# Minibinder mutations against fungal mitochondrial ATP synthase subunit delta

Target sequence: MNSLRIARAALRVRPAVARMAVQRRTYADAVPDKINLSLSLPHQSIYKSQDVVQVNIPAESGDMGVLANHVPSIEQLKPGVLEIIEESGSKQYFLSGGFAVVQPNSHLSINAVEGYPLEDFSVDAVKSQLAEAQKVASGSGSEREIAEAKIEIEVLESLQAVLK

Starting binder: GERVEKAEELIAEIFDKFGGLLRRFLRRLRLRRRDGDDDDDDDDGDILRRIRRFLEQLADDILAVFPQDERPAVAEVLDALIQEVMAALRNA

The predicted pose of the binder on its target:
């Protein structure tokens, strides 16, 4: 990670906050009333170019709904619930974090590091894992172990809040 | 242009944060393999290859946001960032 600045050495232009607006050049107008979703994890693809009604993403900038004709943007995702609204119903996945890219042609690509159906989690298991992470974070382990535990706490607290 | 420069800083920020999440994922995946779950038929090398493909897919998704005349410059930045993230993961 330390060397990631090589590609950035060029300039100190003030960054766009957490999203990029794409200039009006060429994009698909008159798109359908559905958004095309691809949801990928490093080891599997959960949605492969499937049309859905709306996707609610847990963006760092705030929870946001993505529908057809949403402006192009790049959003960092915080730990939280991804809700996918289909005509037949909705599905909820808990994501540990990731990125969502809204493309110009009403395509939404979500790349998450981990994601599981929300119903797969046990409240008791989450409580137990959270207690263990808290012990590690407040303990005398290495700086790396403590930092990893703090990331784990953030993920597990978010999960606990949505499972109540 | 100036869009590429602004995008470069945002993209680098994204890949920095992704690196931390991926390191956490690798640690949890190794713990799950010890439990004998339906985790995969892979070793550490296969996991790193899957992560690289995942980052390449992310890069392709990001590129689609840019006009075609800007994509080569953005792709060069993305490629460099992917290489840096993969190097860091191999050292973890």
């Amino acid at each position: 990670m330390n060397s990631l600045r090589i590609a950035r050495a060029a300039l100190r232009v003030r960054p766009a906050v957490a999203r990029m607006a794409v200039q009006r050049r060429t994009y698909a107008d008159a798109v359908p009333d559905k958004i095309n979703l691809s949801l990928s994890l490093p080891h599997q693809s959960i949605y492969k170019s499937q049309d859905v009604v709306q996707v609610n993403i847990p963006a760092e900038s705030g929870d946001m709904g993505v529908l057809a004709n949403h402006v192009p943007s790049i959003e960092q995702l915080k730990p939280g619930v991804l809700e996918i609204i289909e005509e037949s119903g909705s599905k909820q996945y808990f994501l540990s974090g990731g990125f969502a890219v809204v493309q110009p042609n009403s395509h939404l690509s979500i790349n998450a590091v981990e994601g599981y159906p929300l119903e797969d989690f046990s409240v008791d298991a989450v409580k137990s894992q959270l207690a263990e992470a808290q012990k590690v974070a407040s303990g005398s382990g290495s700086e790396r172990e403590i930092a990893e535990a703090k990331i784990e706490i953030e993920v597990l607290e978010s999960l606990q809040a949505v499972l109540k | 242009g100036e869009r590429v420069e602004k995008a470069e800083e945002l993209i680098a920020e994204i890949f920095d944060k992704f690196g931390g999440l991926l390191r956490r994922f690798l640690r949890r995946l190794r713990l799950r393999r010890r439990d004998g779950d339906d985790d995969d038929d892979d070793d550490d090398g296969d996991i790193l290859r899957r992560i690289r493909r995942f980052l390449e897919q992310l890069a392709d998704d990001i590129l689609a946001v840019f006009p075609q005349d800007e994509r080569p410059a953005v792709a060069e930045v993305l490629d460099a960032l992917i290489q840096e993230v993969m190097a860091a993961l191999r050292n973890a």

All structures and binding effects described here were predicted by computation, and none was measured.

## Design 1: D16R and R50D

The D16R/R50D variant was predicted to bind more tightly than the starting binder. In binder helix 1, Asp16 had rested against target Leu4, whereas Arg16 found no stable partner. In helix 2, Arg50 had grazed target Pro42 and His43, and Asp50 grazed only Pro42. The binder also shifted, bringing its Arg23 against target Arg144. These contacts did not explain the gain or single out either mutation. The pair became the parent sequence.

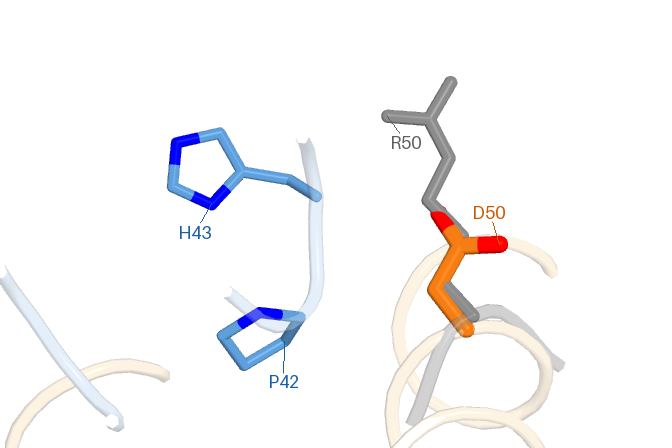
R50D beside target Pro42 and His43, with the old side chain in gray, the new one in orange and target residues in blue. Here and below, any dashes link polar atoms that lie close in one sampled model; the description keeps to bonds found in a majority of the models.

## Design 2: A64R

A64R versus the parent sequence was a tie in predicted binding. Ala64, in binder helix 2, had only brushed target Gln103 and Pro104. The longer arginine lay against Gln103, but the added contact brought no evident benefit, and Ala64 stayed.

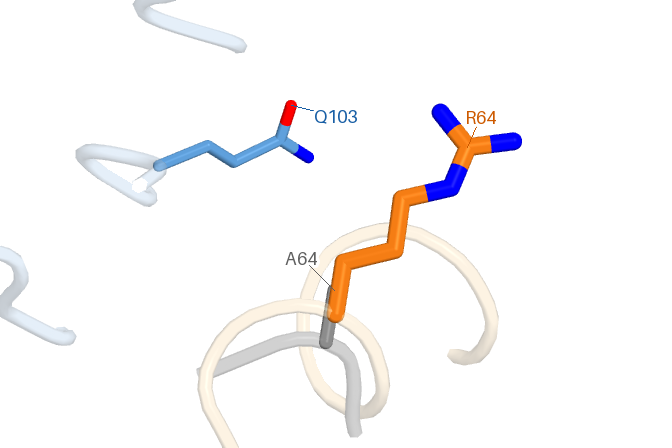
A64R next to target Gln103.

## Design 3: D61N

What D61N did to predicted binding was strengthen it. Asp61, in binder helix 2, had sat against target strand residues Val101 and Ser109 and hydrogen-bonded to Gln103 and Asn111. Asparagine kept all of that and added a backbone hydrogen bond with Gln103. Its amide can donate as well as accept hydrogen bonds, and it probably costs less than a carboxylate to shield from water among these uncharged neighbors. Asn61 was carried forward.

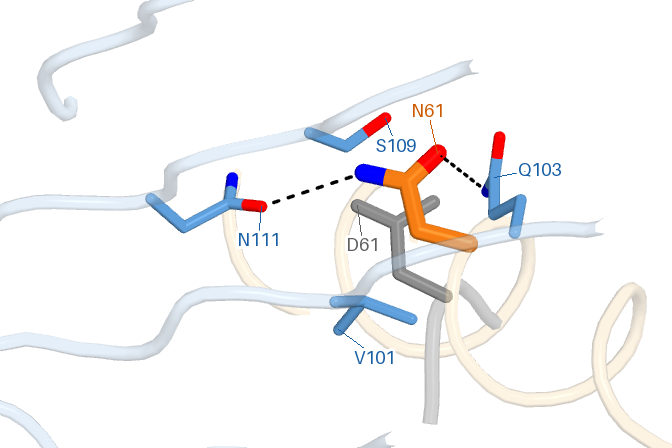
D61N among target Val101, Gln103, Ser109 and Asn111.

## Design 4: L58F

Next came L58F, and the predicted call was enhanced binding. Both leucine and phenylalanine at this helix 2 position leaned on target Phe99 and Asn111, so the larger ring presumably covered the same patch more fully. Elsewhere, binder Lys17 gained a hydrogen bond to target Gln76 and binder Phe18 reached target Asn111, while binder Arg24 lost its salt bridge to target Glu152. Phe58 joined the parent sequence.

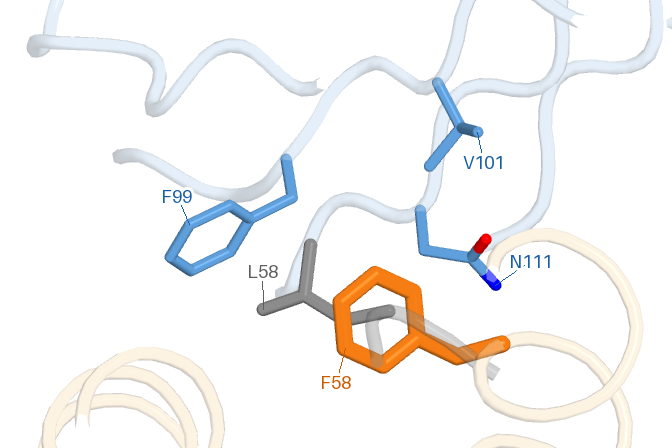
L58F facing target Phe99, Val101 and Asn111.

## Design 5: E8F and F18P

The E8F/F18P variant was expected to bind less tightly than the parent sequence. Binder position 8 had no lasting target contact either way. Phe18 had covered target Gly98, Phe99, Asn111 and Val113, but proline held none of them, and the binder took a different pose. Losing that ring and putting a helix breaker into helix 1 was the likelier cause, though the mutations were not separated. Both were discarded.

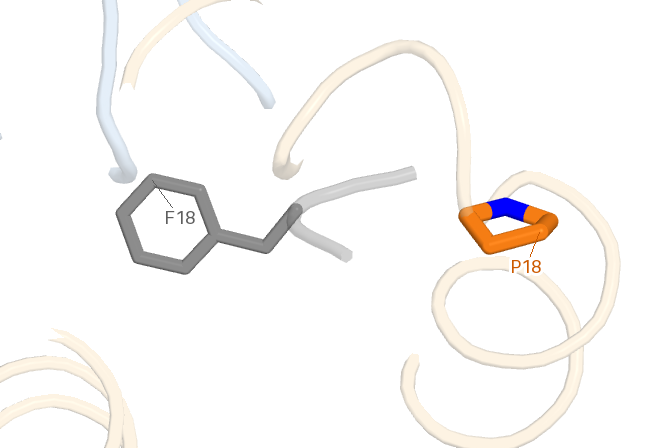
F18P, with the old binder overlaid on the new pose and no target residue near enough to be drawn.

## Design 6: L10I

L10I against the parent sequence came out about even in modelled binding. Neither isomer at this helix 1 position engaged the target consistently. The pose moved and binder Val65 met target Gln103, to no clear advantage. Leu10 was retained.

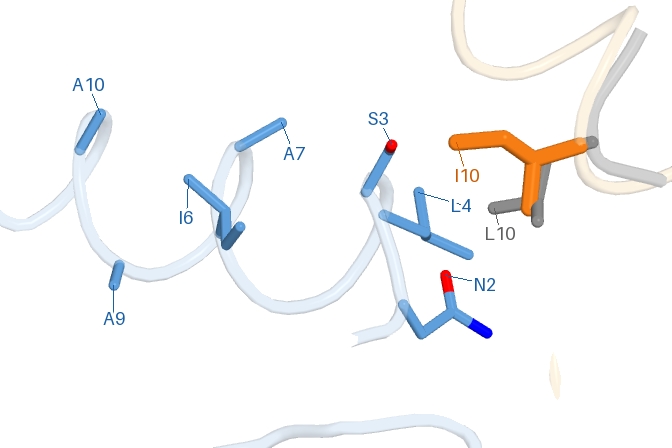
L10I with nearby target residues, including Leu4, Ile6 and Ala7.

## Design 7: R3E and F58N

The effect of R3E with F58N was to weaken predicted binding greatly. The variant could not be placed reliably on the target, so its contacts were unknown. Binder Arg3 had not been a regular part of the interface, whereas Phe58 had lain against target Phe99 and Asn111. Replacing that ring with a small polar amide plausibly undermined the hydrophobic center, although the charge reversal could have contributed. Neither mutation was kept.

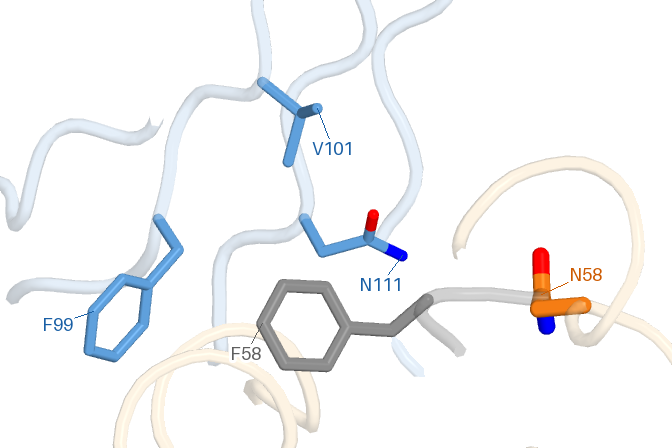
F58N near target Phe99, Val101 and Asn111, with the variant superimposed on the earlier design's pose.

## Design 8: I14T and F58Y

For I14T with F58Y, the computed verdict was sharply reduced binding. Again no trustworthy pose emerged. In the parent sequence, binder Ile14 had touched target Ile74 and Phe99, and binder Phe58 had met Phe99 from the other helix. Each mutation brought a hydroxyl to this greasy patch, and threonine also removed bulk. This design could not apportion the loss between them, and the parent sequence stood.

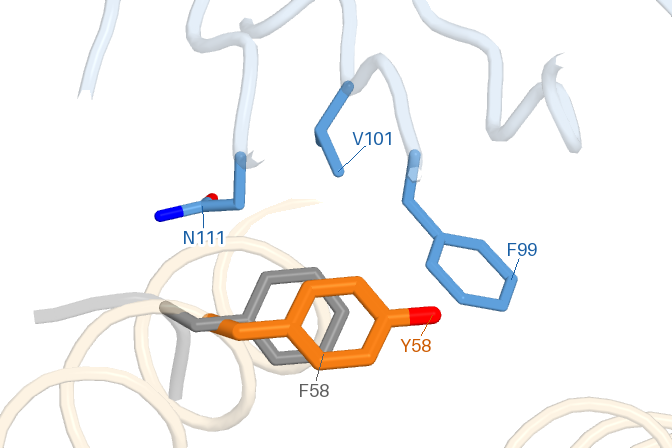
F58Y alongside target Phe99, Val101 and Asn111.

## Design 9: A7V and R24L

The A7V/R24L variant was predicted to bind about as well as the parent sequence. Binder position 7 made no persistent contact before or after. Farther along helix 1, Arg24 had rested on target Ile151, and leucine touched both Ile151 and Glu148 in a shifted pose. A hydrocarbon side chain apparently served as well there as arginine's aliphatic stem. The pair was not adopted.

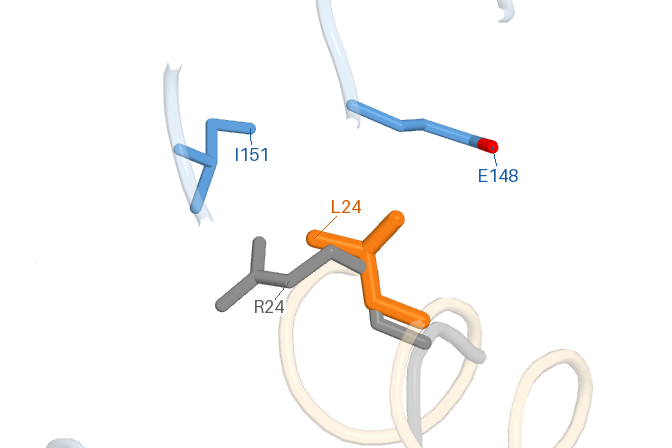
R24L beside target Glu148 and Ile151.

## Design 10: E5K, E9F, L21I and F25T

Comparing E5K/E9F/L21I/F25T with the parent sequence gave the parent a large predicted advantage. Binder positions 5 and 9 formed no dependable target contacts in either version. Leu21 had touched target Gly97 and Val113, but isoleucine kept only Val113. Phe25 had spread across target Pro42, Val113 and Glu114, while threonine merely skimmed the last two. The pose moved, and binder Lys17 lost its hydrogen bond to target Gln76.

Thinner packing around Val113 was a reasonable explanation, and β-branched residues also suit helices less well, but no single mutation could be blamed. All were dropped.

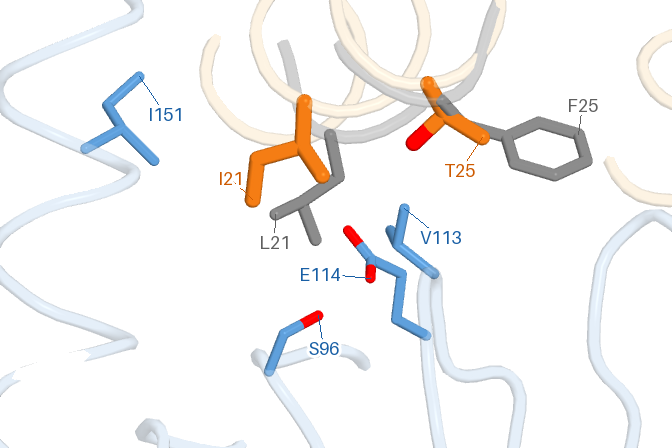
L21I and F25T near target Ser96, Val113, Glu114 and Ile151, with the old binder overlaid on the new pose.

## Design 11: R23A and F25Y

What R23A and F25Y did together was improve predicted binding. Binder Arg23 no longer had a stable target contact by this stage, and alanine made none. Tyr25 preserved phenylalanine's contacts with target loop residues Pro42, Val113 and Glu114 and added a hydrogen bond to His43. The pose shifted, and binder Leu21 let go of target Gly97. Keeping the ring while giving its hydroxyl a partner may have helped, but R23A could also have mattered. Both entered the parent sequence.

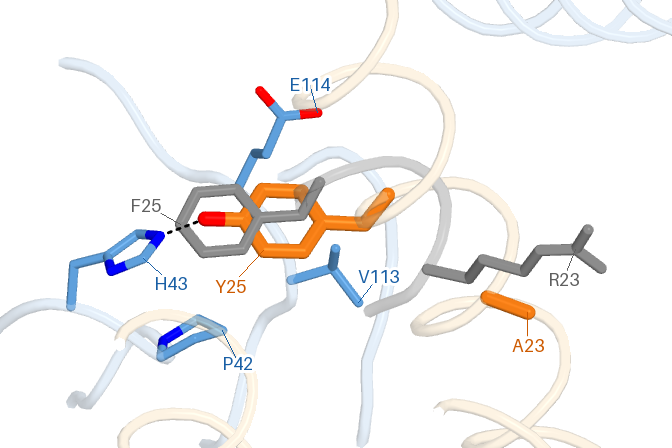
F25Y and R23A, shown with target Pro42, His43, Val113 and Glu114.

## Design 12: R27M

R27M was examined next, and the prediction was essentially unchanged binding. Arg27, in binder helix 1, had lain against target Arg144, and methionine did the same. Removing a positive charge beside another might seem attractive, but a long neutral chain did no better. Arg27 remained.

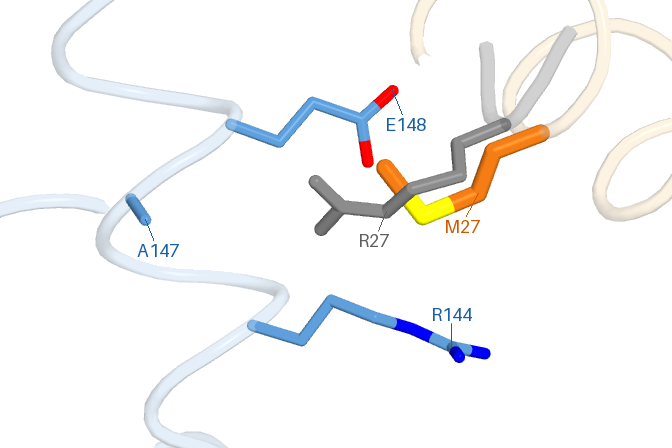
R27M near target Arg144, Ala147 and Glu148.

## Design 13: K17R and Q57E

The K17R/Q57E variant was expected to match the parent sequence in binding. Despite a shift in pose, binder Arg17 hydrogen-bonded to target Gln76 as lysine had, and binder Glu57 bonded to target Ser40 as glutamine had. The replacements seemed to fill the same polar roles, and neither was carried forward.

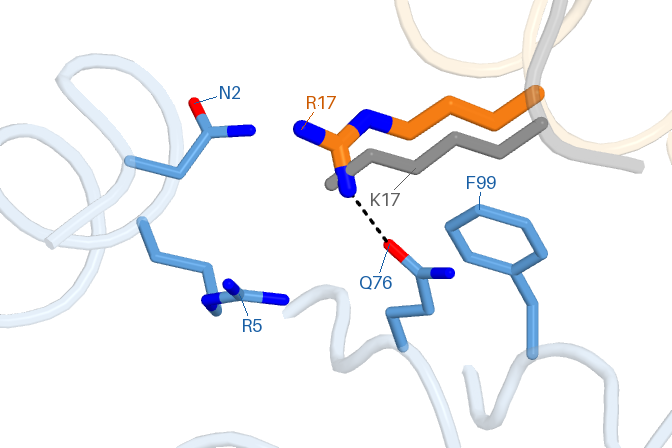
K17R with target Asn2, Arg5, Gln76 and Phe99.

## Design 14: L10R, F18M, L31R and A64M

L10R/F18M/L31R/A64M versus the parent sequence went to the variant in predicted binding. Binder Leu10 and Leu31 had lacked regular target contacts. Arg10 now hydrogen-bonded to the backbone of target Ile74, and Arg31 formed a salt bridge with target Glu148. Met18 kept target Phe99 and Asn111 but gave up Gly98 and Val113, and Met64 touched target Gln103 as alanine had.

Binder Lys17, Leu21 and Leu22 gained contacts with target Phe99, Gly97 and Val113, respectively. Meanwhile, the hydrogen bond from binder Tyr25 to target His43 disappeared, as did one from binder Asn61 to target Gln103. The arginines may have helped by reaching polar partners that leucine could not use, but credit belonged to the whole set, which became the parent sequence.

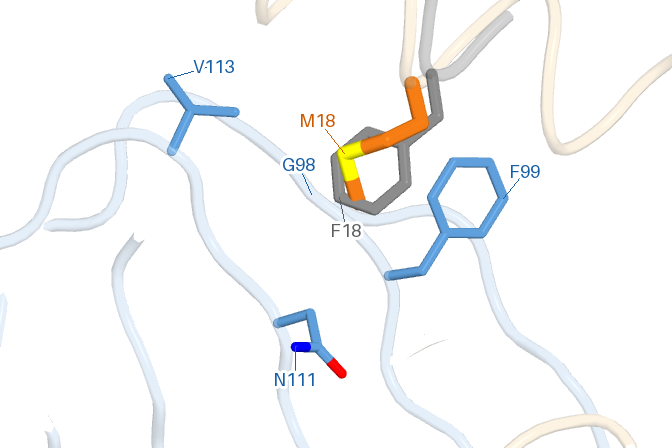
F18M among target Gly98, Phe99, Asn111 and Val113.

## Design 15: R27Y and V65A

What R27Y with V65A did to modelled binding was leave it about as it was. Binder Arg27 had formed a salt bridge with target Glu148 while sitting close to the like charge of target Arg144. Tyrosine lay against both, but binder Arg31 also lost its bridge to Glu148. Relief from repulsion may have offset the lost attraction. Binder position 65 only grazed the target around Pro72 and Val101, as either valine or alanine. The parent sequence was unchanged.

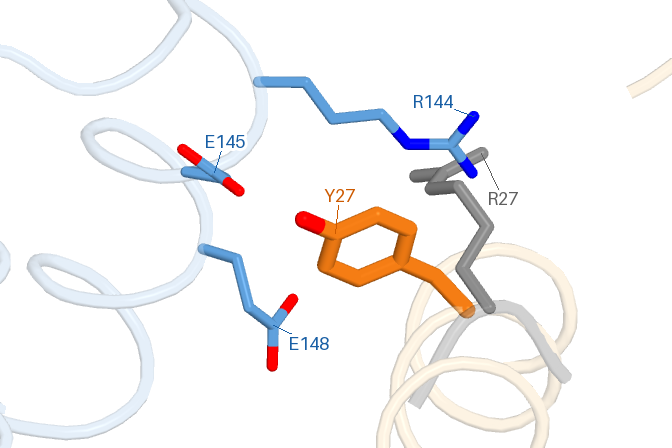
R27Y beside target Arg144, Glu145 and Glu148.

## Design 16: F58Y

With F58Y alone, the predicted call was reduced binding. Binder Tyr58 still met target Phe99 and Asn111, but binder Lys17 no longer rested against target Gln76. The hydroxyl probably crowded this site or was shielded from water without a good partner. That suggested F58Y had contributed to the larger drop in design 8, although the background differed. Phe58 stayed.

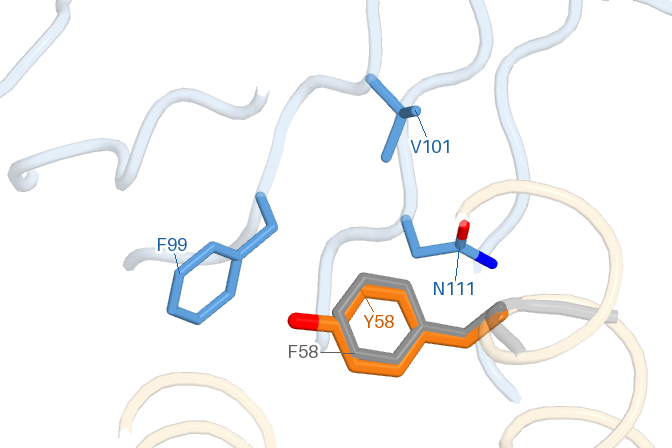
F58Y next to target Phe99, Val101 and Asn111.

## Design 17: M18V

The M18V variant was predicted to bind far less tightly than the parent sequence. Binder Met18 had reached target Phe99 and Asn111, whereas valine touched Gly98 and Phe99. Binder Ile14 lost target Ile74, and binder Lys17 lost both its hydrogen bond to target Gln76 and its contact with Phe99. New salt bridges from binder Arg24 to target Glu114 and Glu152, and contact between binder Phe54 and Phe99, did not compensate. Short, branched valine likely could not fill the space that methionine or phenylalanine had occupied. Met18 was kept.

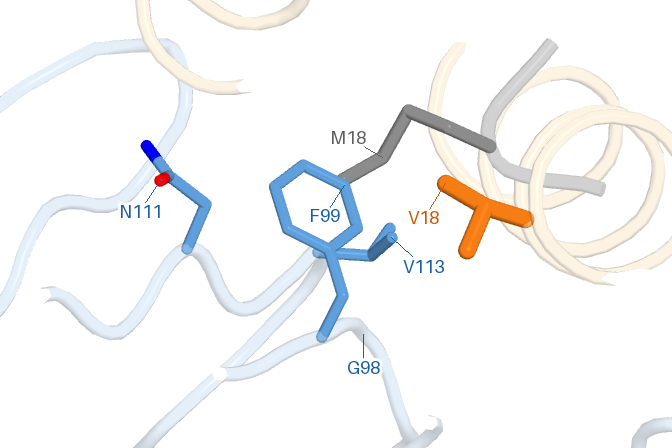
M18V with target Gly98, Phe99, Asn111 and Val113.

## The final sequence and what the target wants

Design 14 was the best overall, with a confidently modelled interface and far stronger predicted binding than the start. It carried L10R, D16R, F18M, R23A, F25Y, L31R, R50D, L58F, D61N and A64M.

Final binder: GERVEKAEERIAEIFRKMGGLLARYLRRLRRRRRDGDDDDDDDDGDILRDIRRFLEQFADNILMVFPQDERPAVAEVLDALIQEVMAALRNA

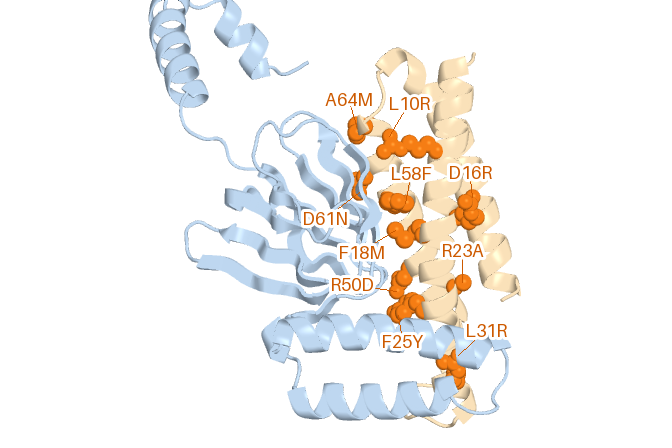
The final complex, with the target in pale blue, the binder in pale orange and side chains that differ from the start as orange spheres.

The predictions favored a hydrophobic center built from binder helices 1 and 2. Binder Ile14, Met18 and Phe58 gathered around target Phe99, with binder Ile62 on target Ile74. Position 58 did best as phenylalanine, and the better designs had a large nonpolar residue at 18. Binder Leu21, Leu22, Tyr25 and Phe54 extended this surface over target Val113 and Pro42, with an aromatic ring favored at 25.

Around that center, the predictions preferred neutral Asn61 to aspartate, facing target Gln103 and Asn111. Binder positions 17 and 57 supplied hydrogen bonds to target Gln76 and Ser40. The best design also used arginines at 10, for the backbone of target Ile74, and at 27, 28 and 31, for target Glu114 and Glu148, though their individual worth was not established. Binder positions 24, 27 and 64 tolerated quite different side chains.

The changes to avoid, by these predictions, were valine at 18 and tyrosine at 58. Proline at 18, asparagine at 58, isoleucine at 21 and threonine at 14 or 25 were also suspect, though tested only in combinations. Added salt bridges at the edge did not make up for disturbed packing around target Phe99.